# Mutating a minibinder against cytochrome c oxidase assembly factor 6

The target is cytochrome c oxidase assembly factor 6 from Saccharomycetales.

Target sequence: MGWFSKKEYSPADRSSRQQCWEARDGFFHCLDGLGVVNALDPKQQKSIGDQCGNEEHKFRGSCAESWVKYFKEKRVVDYKKEQFVKEMEKQNATPIELTPEQMHNQRKK

Starting binder: SEVERIAKELEQIVSEHPNASEEIVAQVQYLIRLYRRAKKRGGSEARLKQIYYQIKEQLDKLKEEVMWQDN

Structure prediction before any mutation:
């Protein structure tokens, strides 16, 4: 009876984290379609509400508000980083290896 | 500056989360030192910004780790 109506219990933190991440990704995918990067921009709120309101509601319902704010802010930083990397590649700039574990062994001395 | 604000934030995270990943903390500290040296030596804005985004990337990994630990 009801092979699609299986009861989904929300045990453990892993299920809650997955629901938050999936809702986040759904909302951000919708924003990608709008060409909106900054989900916190007051000037964008009407467009976001009109076109991605259901996705945003699910995101805010699936994640704590601190996580919602954090992910919205991180999206902006990640976009700026991507634009910076593209600009460096256009200028033929060599990317810098910046972590100690990724450096040549001779840097260990 | 943003890097000095991040340095203070890192100290707060380490103080509040003694089980935070020592590897990620060390990576952020190293990148902050690299940024400071590059700035003192007159490094280009492009180099400084590249180091800054690497700092942000590692700091974000740390913040997400400790936020899940609090749950």
């Amino acid at each position: 009876m009801g092979w699609f109506s299986k009861k989904e219990y929300s045990p453990a933190d892993r299920s809650s984290r997955q629901q938050c991440w999936e809702a986040r990704d759904g909302f951000f995918h919708c924003l990608d379609g709008l060409g909106v990067v900054n989900a916190l921009d007051p000037k964008q709120q009407k467009s976001i509400g009109d076109q991605c309101g259901n996705e945003e509601h699910k995101f805010r319902g699936s994640c704590a508000e601190s996580w919602v704010k954090y992910f919205k802010e991180k999206r902006v930083v990640d976009y700026k980083k991507e634009q910076f990397v593209k600009e460096m590649e256009k200028q033929n700039a060599t990317p810098i290896e910046l972590t100690p574990e990724q450096m040549h062994n001779q840097r260990k001395k | 500056s943003e890097v000095e604000r991040i340095a203070k934030e890192l100290e707060q995270i380490v103080s509040e989360h003694p089980n935070a990943s020592e590897e990620i903390v060390a990576q952020v500290q190293y990148l902050i030192r690299l940024y400071r040296r590059a700035k003192k030596r007159g490094g280009s804005e492009a180099r400084l910004k590249q180091i800054y985004y690497q700092i942000k990337e590692q700091l974000d990994k740390l913040k997400e780790e400790v936020m899940w630990q609090d749950n």

All structures and effects on binding here are a model's predictions, not measurements.

## Methionine 67 to isoleucine

What happens when the binder's methionine 67 becomes isoleucine? The predicted effect is negative. Met67, on the binder's third helix, lies against the target's Trp67 and Tyr70, whereas the mutant cannot be placed reliably. A shorter, branched side chain may fit those rings less well in this design, and the starting binder remains the parent.

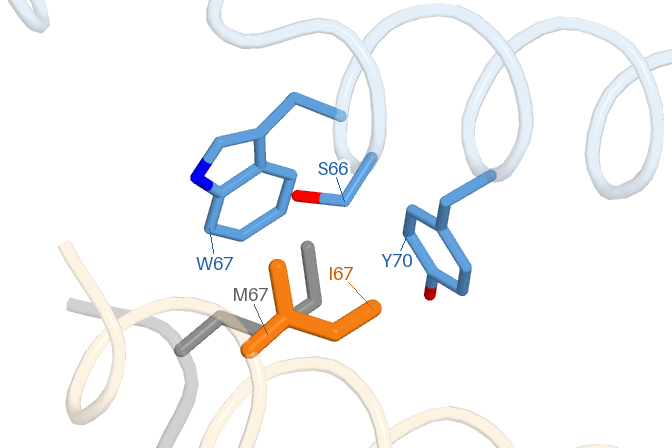
Methionine 67 to isoleucine, with the old side chain in gray, the new one in orange and the target's Ser66, Trp67 and Tyr70 in blue. In every panel, a dashed line is a polar contact in that particular model; the text goes by what most predictions agree on, which may be fewer bonds.

## Tyrosine 53 to phenylalanine

Does changing the binder's tyrosine 53 to phenylalanine matter? Predicted binding stays about the same, so the mutation is not kept. Without its hydroxyl, the ring still touches the target's Lys81 and Phe84 and also reaches Lys80, while binder Glu64 picks up target Trp67. The hydroxyl seems dispensable.

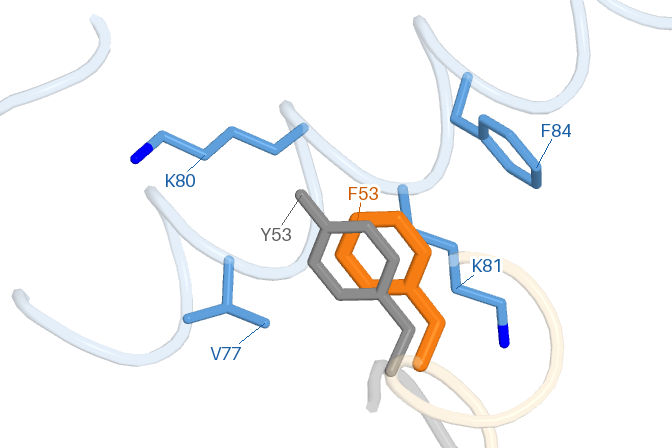
Tyrosine 53 to phenylalanine, beside the target's Val77, Lys80, Lys81 and Phe84.

## Glutamine 54 to tryptophan

What does glutamine 54 to tryptophan do? The calculation is indifferent, and the parent stays. Binder Gln54 has no lasting partner, while tryptophan hydrogen-bonds to the backbone of target Ile96 and leans on Leu98. The binder shifts, bringing its Glu64 against target Trp67 and taking its Asp60 away from target Lys74 and Asp78. These changes may simply cancel out.

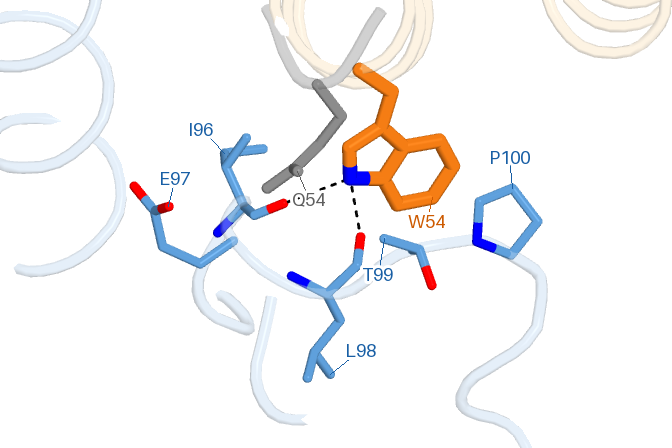
Glutamine 54 to tryptophan, with the target's stretch from Ile96 to Pro100.

## Glutamate 64 to serine

How does glutamate 64 to serine fare? It is predicted to diminish binding sharply and is dropped. Binder Glu64 both rests against and hydrogen-bonds to target Tyr70, and the mutant has no dependable placement. Serine is probably too short to cover that ring.

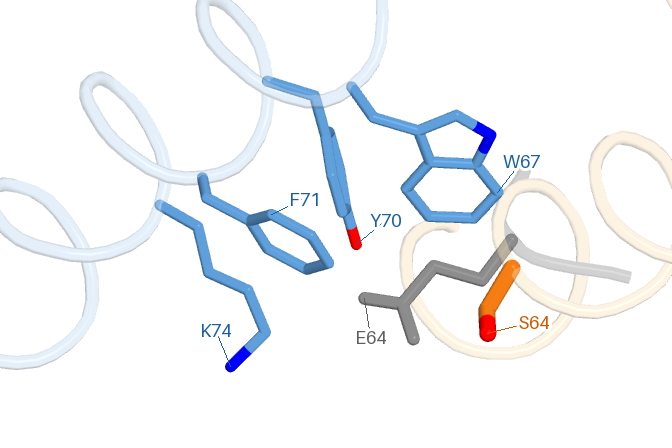
Glutamate 64 to serine, near the target's Trp67, Tyr70, Phe71 and Lys74.

## Isoleucine 51 to phenylalanine and glutamine 54 to tyrosine

What if isoleucine 51 becomes phenylalanine while glutamine 54 becomes tyrosine? The pair is strongly disfavored by the calculation and is discarded. Neither binder residue consistently touches the target in the parent, and the mutant's position is uncertain, so the contacts do not explain the loss.

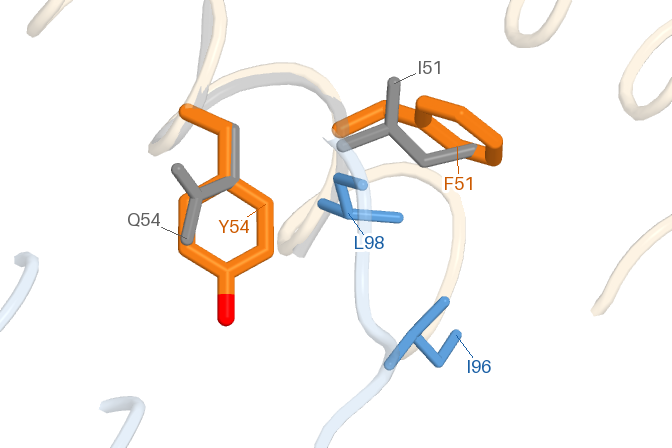
Isoleucine 51 to phenylalanine and glutamine 54 to tyrosine, overlaid on the parent's pose near the target's Ile96 and Leu98.

## Tyrosine 30 to histidine and aspartate 60 to phenylalanine

What comes of pairing tyrosine 30 to histidine with aspartate 60 to phenylalanine? The predicted effect is strongly positive, and this mutant becomes the parent.

Binder Asp60 touches target Lys74 and makes a backbone hydrogen bond with Tyr70, but it also sits near the target's negatively charged Asp78. Phenylalanine removes that likely repulsion and settles against target Tyr70, Glu73, Lys74 and Val77. Glutamate and lysine carry their charges on hydrocarbon stems, which can make good neighbors for a ring. As the binder shifts, its Tyr53 reaches target Val77, its Glu64 target Trp67, and its Met67 target Ser66.

Position 30, on the binder's second helix, has no steady partner before or after. Phe60 is thus the likelier cause, though the two mutations are not tested separately.

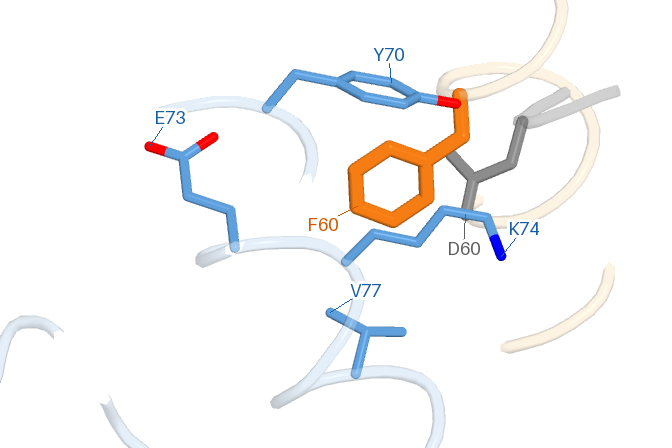
Aspartate 60 to phenylalanine, among the target's Tyr70, Glu73, Lys74 and Val77.

## Alanine 46 to leucine and phenylalanine 60 to serine

How do alanine 46 to leucine and phenylalanine 60 to serine act together? They are predicted to diminish binding, and neither is kept. Binder Leu46 touches target Phe84 and Met88, just as alanine does. Ser60 has a backbone hydrogen bond with target Tyr70 but none of the ring's packing, which plausibly accounts for the loss, although leucine could contribute.

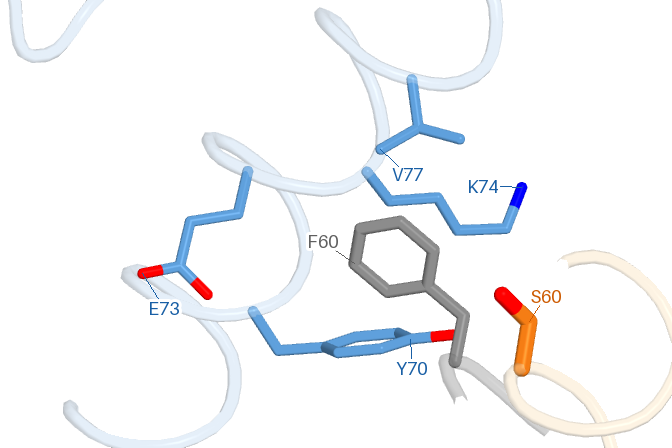
Phenylalanine 60 to serine, with the target's Tyr70, Glu73, Lys74 and Val77.

## Tyrosine 53 to leucine

What about tyrosine 53 to leucine? The calculation heavily disfavors it, so the parent stands. Binder Tyr53 spreads across target Val77, Lys80, Lys81 and Phe84, while the mutant finds no convincing arrangement. Leucine is hydrophobic too, which suggests that this patch needs the reach or flat face of a ring.

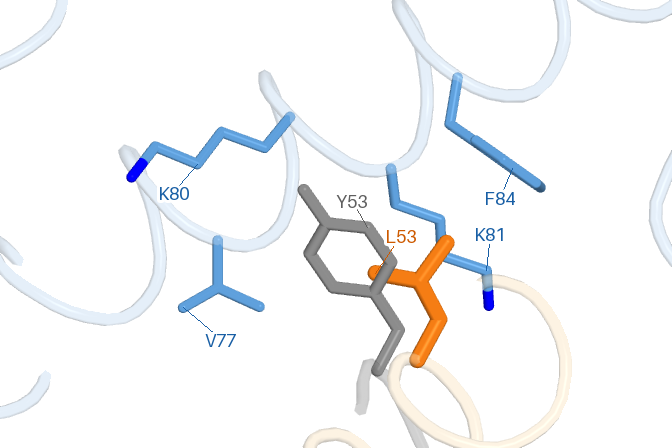
Tyrosine 53 to leucine, beside the target's Val77, Lys80, Lys81 and Phe84.

## Glutamate 57 to tryptophan

What follows from changing glutamate 57 to tryptophan? The predicted effect is strongly negative, and glutamate stays. Binder Glu57 forms a salt bridge with target Lys81, which a neutral tryptophan cannot do. The modelled complex becomes unreliable, perhaps through the lost charge, the added bulk or both.

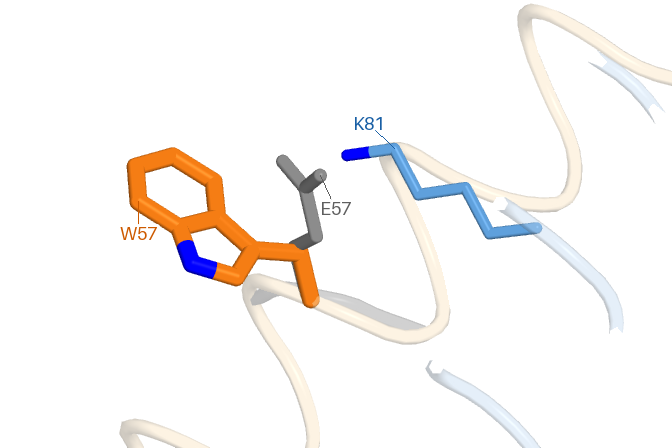
Glutamate 57 to tryptophan, overlaid on the parent's pose beside the target's Lys81.

## Glutamine 50 to alanine

Does glutamine 50 to alanine make a difference? The predicted effect is neutral, leaving the parent unchanged. The binder shifts, but alanine touches target Phe84 as glutamine does, so the amide appears to add little.

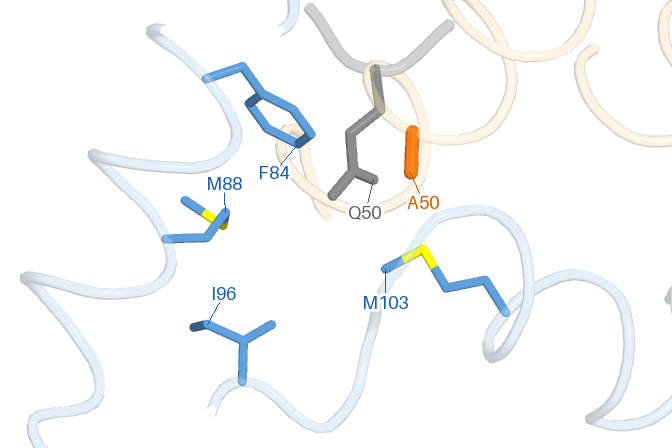
Glutamine 50 to alanine, with the target's Phe84, Met88, Ile96 and Met103.

## Phenylalanine 60 to valine and tryptophan 68 to alanine

What if phenylalanine 60 becomes valine and tryptophan 68 becomes alanine? Predicted binding falls steeply, and the pair is set aside. Binder Phe60 covers target Tyr70, Glu73, Lys74 and Val77, and binder Trp68 rests on target Arg17 and Trp67. With both rings gone, the model cannot dock the binder with any certainty. Lost packing is a likely reason, but each mutation's share is unknown.

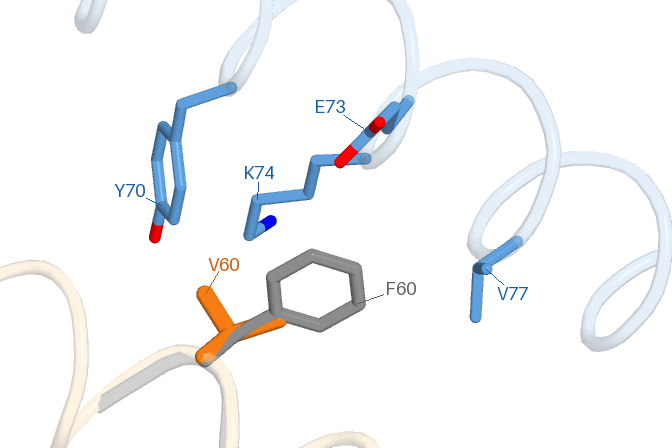
Phenylalanine 60 to valine, overlaid on the parent's pose among the target's Tyr70, Glu73, Lys74 and Val77.

## Phenylalanine 60 to tryptophan

How does the binder respond to phenylalanine 60 to tryptophan? The mutation is strongly disfavored by the calculation, and Phe60 remains. Tryptophan touches target Tyr70, Glu73 and Lys74, with a backbone hydrogen bond to Tyr70, but misses Val77. The binder moves, and its Tyr53 loses target Lys80. The larger ring may be pushing the helix out of its close fit.

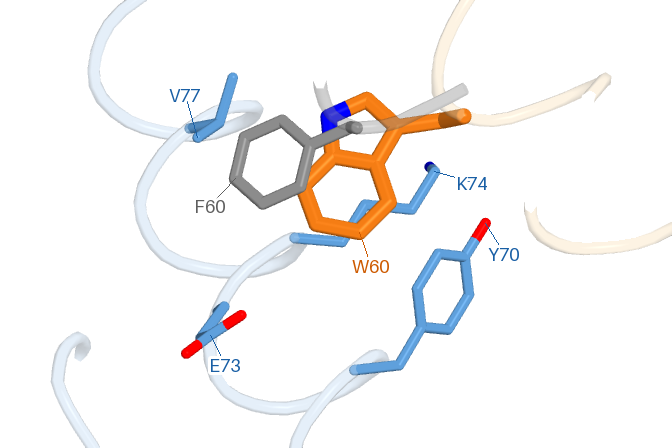
Phenylalanine 60 to tryptophan, near the target's Tyr70, Glu73, Lys74 and Val77.

## Lysine 63 to asparagine

What is the effect of lysine 63 to asparagine? It is predicted to diminish binding greatly and is not adopted. Binder Lys63 lies along target Tyr70, which asparagine only grazes. The lysine's long hydrocarbon stem probably provides packing that a short polar side chain cannot.

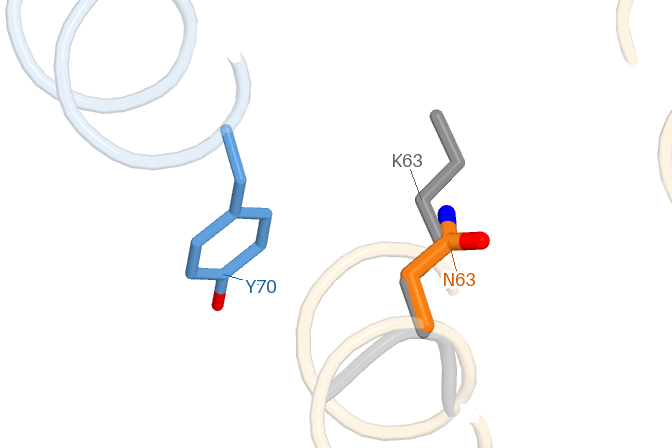
Lysine 63 to asparagine beside the target's Tyr70, with the parent overlaid on the mutant's pose.

## Tyrosine 53 to phenylalanine, with His30 and Phe60

What does tyrosine 53 to phenylalanine do in the current parent? Here it is predicted to boost binding, and the mutant becomes the new parent. Either ring touches target Val77, Lys80, Lys81 and Phe84, so the contacts alone do not explain the gain. The same mutation is neutral in the starting binder, and the shifted pose may be what now suits a less polar ring.

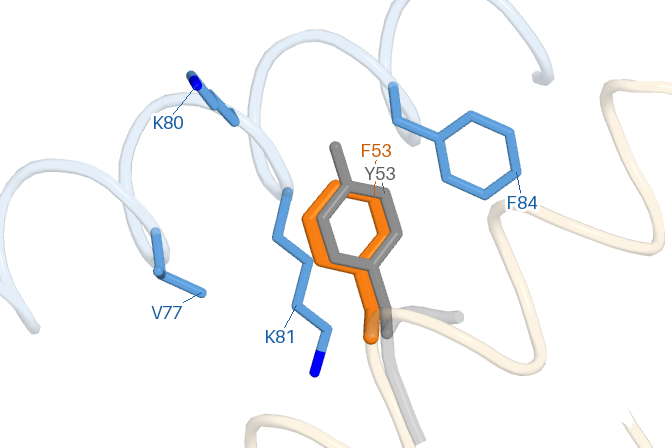
Tyrosine 53 to phenylalanine, among the target's Val77, Lys80, Lys81 and Phe84.

## Glutamate 64 to glutamine

What happens when glutamate 64 becomes glutamine? Predicted binding hardly changes, and Glu64 is retained. The binder shifts, but both side chains lie against target Trp67 and Tyr70. Together with the serine mutant of the starting binder, this suggests that length matters more than charge here.

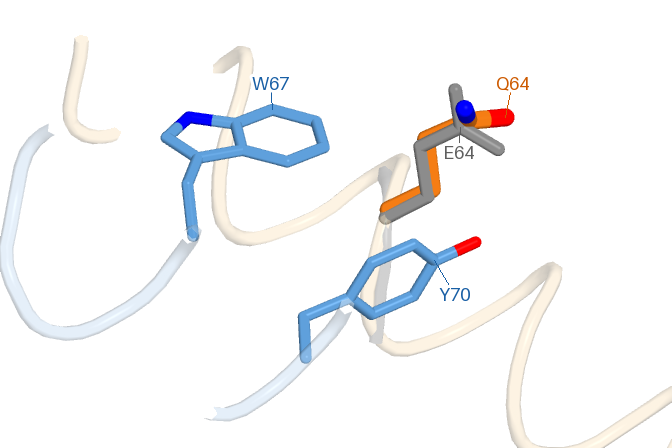
Glutamate 64 to glutamine near the target's Trp67 and Tyr70, with the parent overlaid on the mutant's pose.

## Methionine 67 to isoleucine, with His30, Phe53 and Phe60

How does methionine 67 to isoleucine fare in the current parent? It is favored by the calculation and is carried forward. Like methionine, isoleucine touches target Ser66, Trp67 and Tyr70. The binder shifts, its Phe60 gives up a backbone hydrogen bond with target Tyr70, and its Glu9 approaches the like-charged target Glu73.

None of this obviously explains a gain. Since the mutation is disfavored in the starting binder, the stiffer side chain may fit only once the other mutations have repositioned the helix.

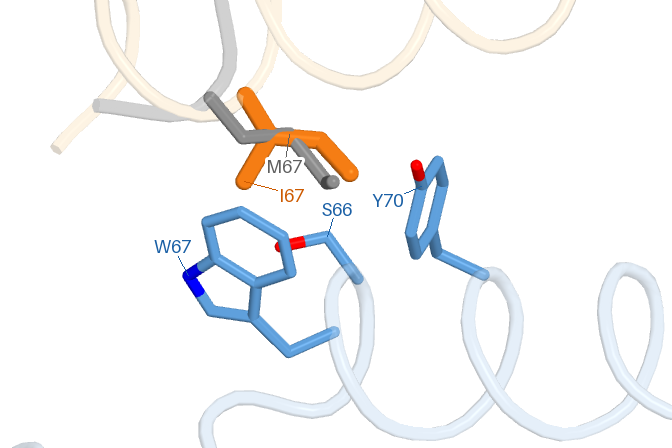
Methionine 67 to isoleucine, beside the target's Ser66, Trp67 and Tyr70.

## Isoleucine 67 to lysine

What about isoleucine 67 to lysine? The predicted effect is strongly negative, so isoleucine stays. Binder Ile67 sits against target Ser66, Trp67 and Tyr70, whereas the mutant has no well-defined position. A flexible, charged side chain is probably a poor match for this largely aromatic surface.

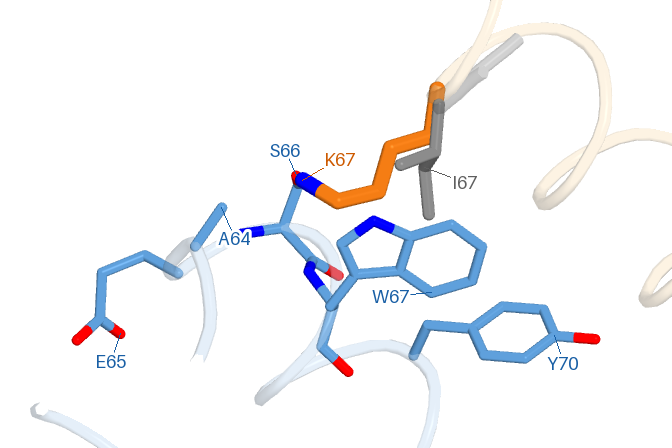
Isoleucine 67 to lysine, overlaid on the parent's pose near the target's Ser66, Trp67 and Tyr70.

## Phenylalanine 53 to methionine

What does phenylalanine 53 to methionine bring? It is predicted to diminish binding severely and is dropped. Binder Phe53 lies among target Val77, Lys80, Lys81 and Phe84, and with methionine the model is unsure where the binder belongs. As with leucine, hydrophobicity without a ring seems insufficient.

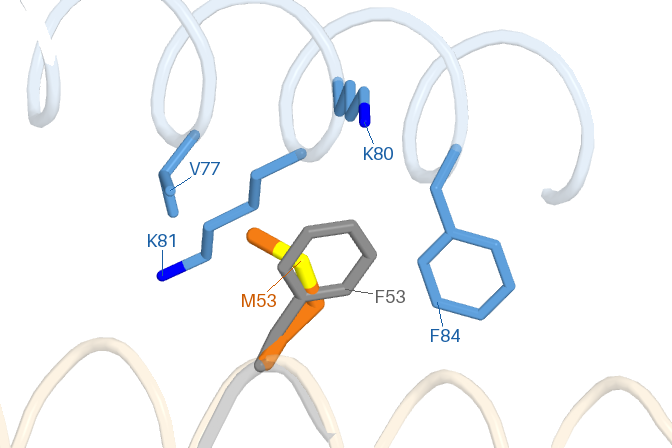
Phenylalanine 53 to methionine, overlaid on the parent's pose with the target's Val77, Lys80, Lys81 and Phe84.

## Glutamine 50 to alanine, with His30, Phe53, Phe60 and Ile67

Does glutamine 50 to alanine matter in the current parent? The calculation again shows no real preference, and Gln50 stays. The binder shifts while keeping the contact with target Phe84, which apparently needs little more than a methyl group.

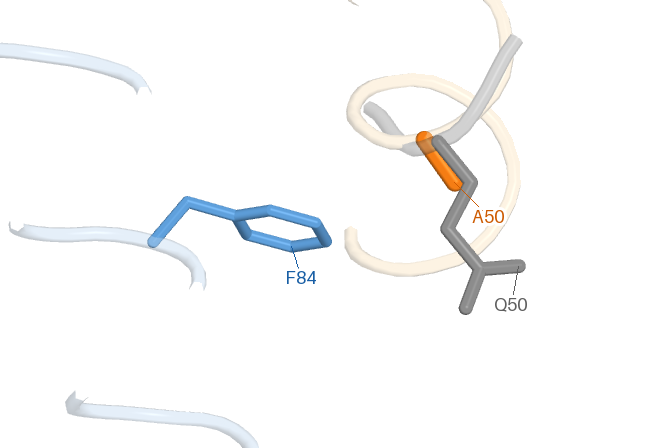
Glutamine 50 to alanine, beside the target's Phe84.

## What this target wants from a binder

The best design overall carries tyrosine 30 to histidine, tyrosine 53 to phenylalanine, aspartate 60 to phenylalanine and methionine 67 to isoleucine. The calculation favors it far above the starting binder and models its interface with confidence.

Final binder: SEVERIAKELEQIVSEHPNASEEIVAQVQHLIRLYRRAKKRGGSEARLKQIYFQIKEQLFKLKEEVIWQDN

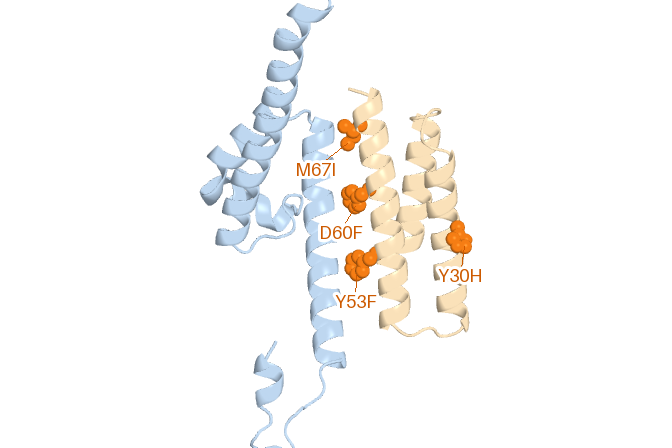
The whole final complex, with the target in pale blue, the binder in pale orange and the side chains that differ from the start as orange spheres.

The predictions favor a binder that lays one helix along the target's helical surface from Ser66 to Met88, anchored by phenylalanines at binder positions 53 and 60. The first meets target Val77, Lys80, Lys81 and Phe84, and the second meets Tyr70, Glu73, Lys74 and Val77. Shape appears decisive: leucine or methionine at 53 and tryptophan at 60 are strongly disfavored. Small residues at 60 also fare poorly, though they are tested only alongside other mutations.

Around the target's Trp67 and Tyr70, the predictions favor long side chains at binder positions 63 and 64 and a hydrophobic one at 67. That means lysine at 63, which also forms a salt bridge with target Glu73 in the final design, glutamate or glutamine at 64, and isoleucine at 67 once the other mutations are present. Short polar residues at 63 or 64 and lysine at 67 are best avoided.

Binder Glu57 is preferred to tryptophan, although its salt bridge with target Lys81 is not seen in the final model. Binder Trp68 keeps its place on target Arg17 and Trp67 but is never tested alone. Binder position 50 tolerates alanine, and added bulk at 46, 51 or 54 brings no predicted gain in the combinations tried. Because the preferences at 53 and 67 depend on the rest of the binder, a mutation passed over in one parent can be worth trying in another.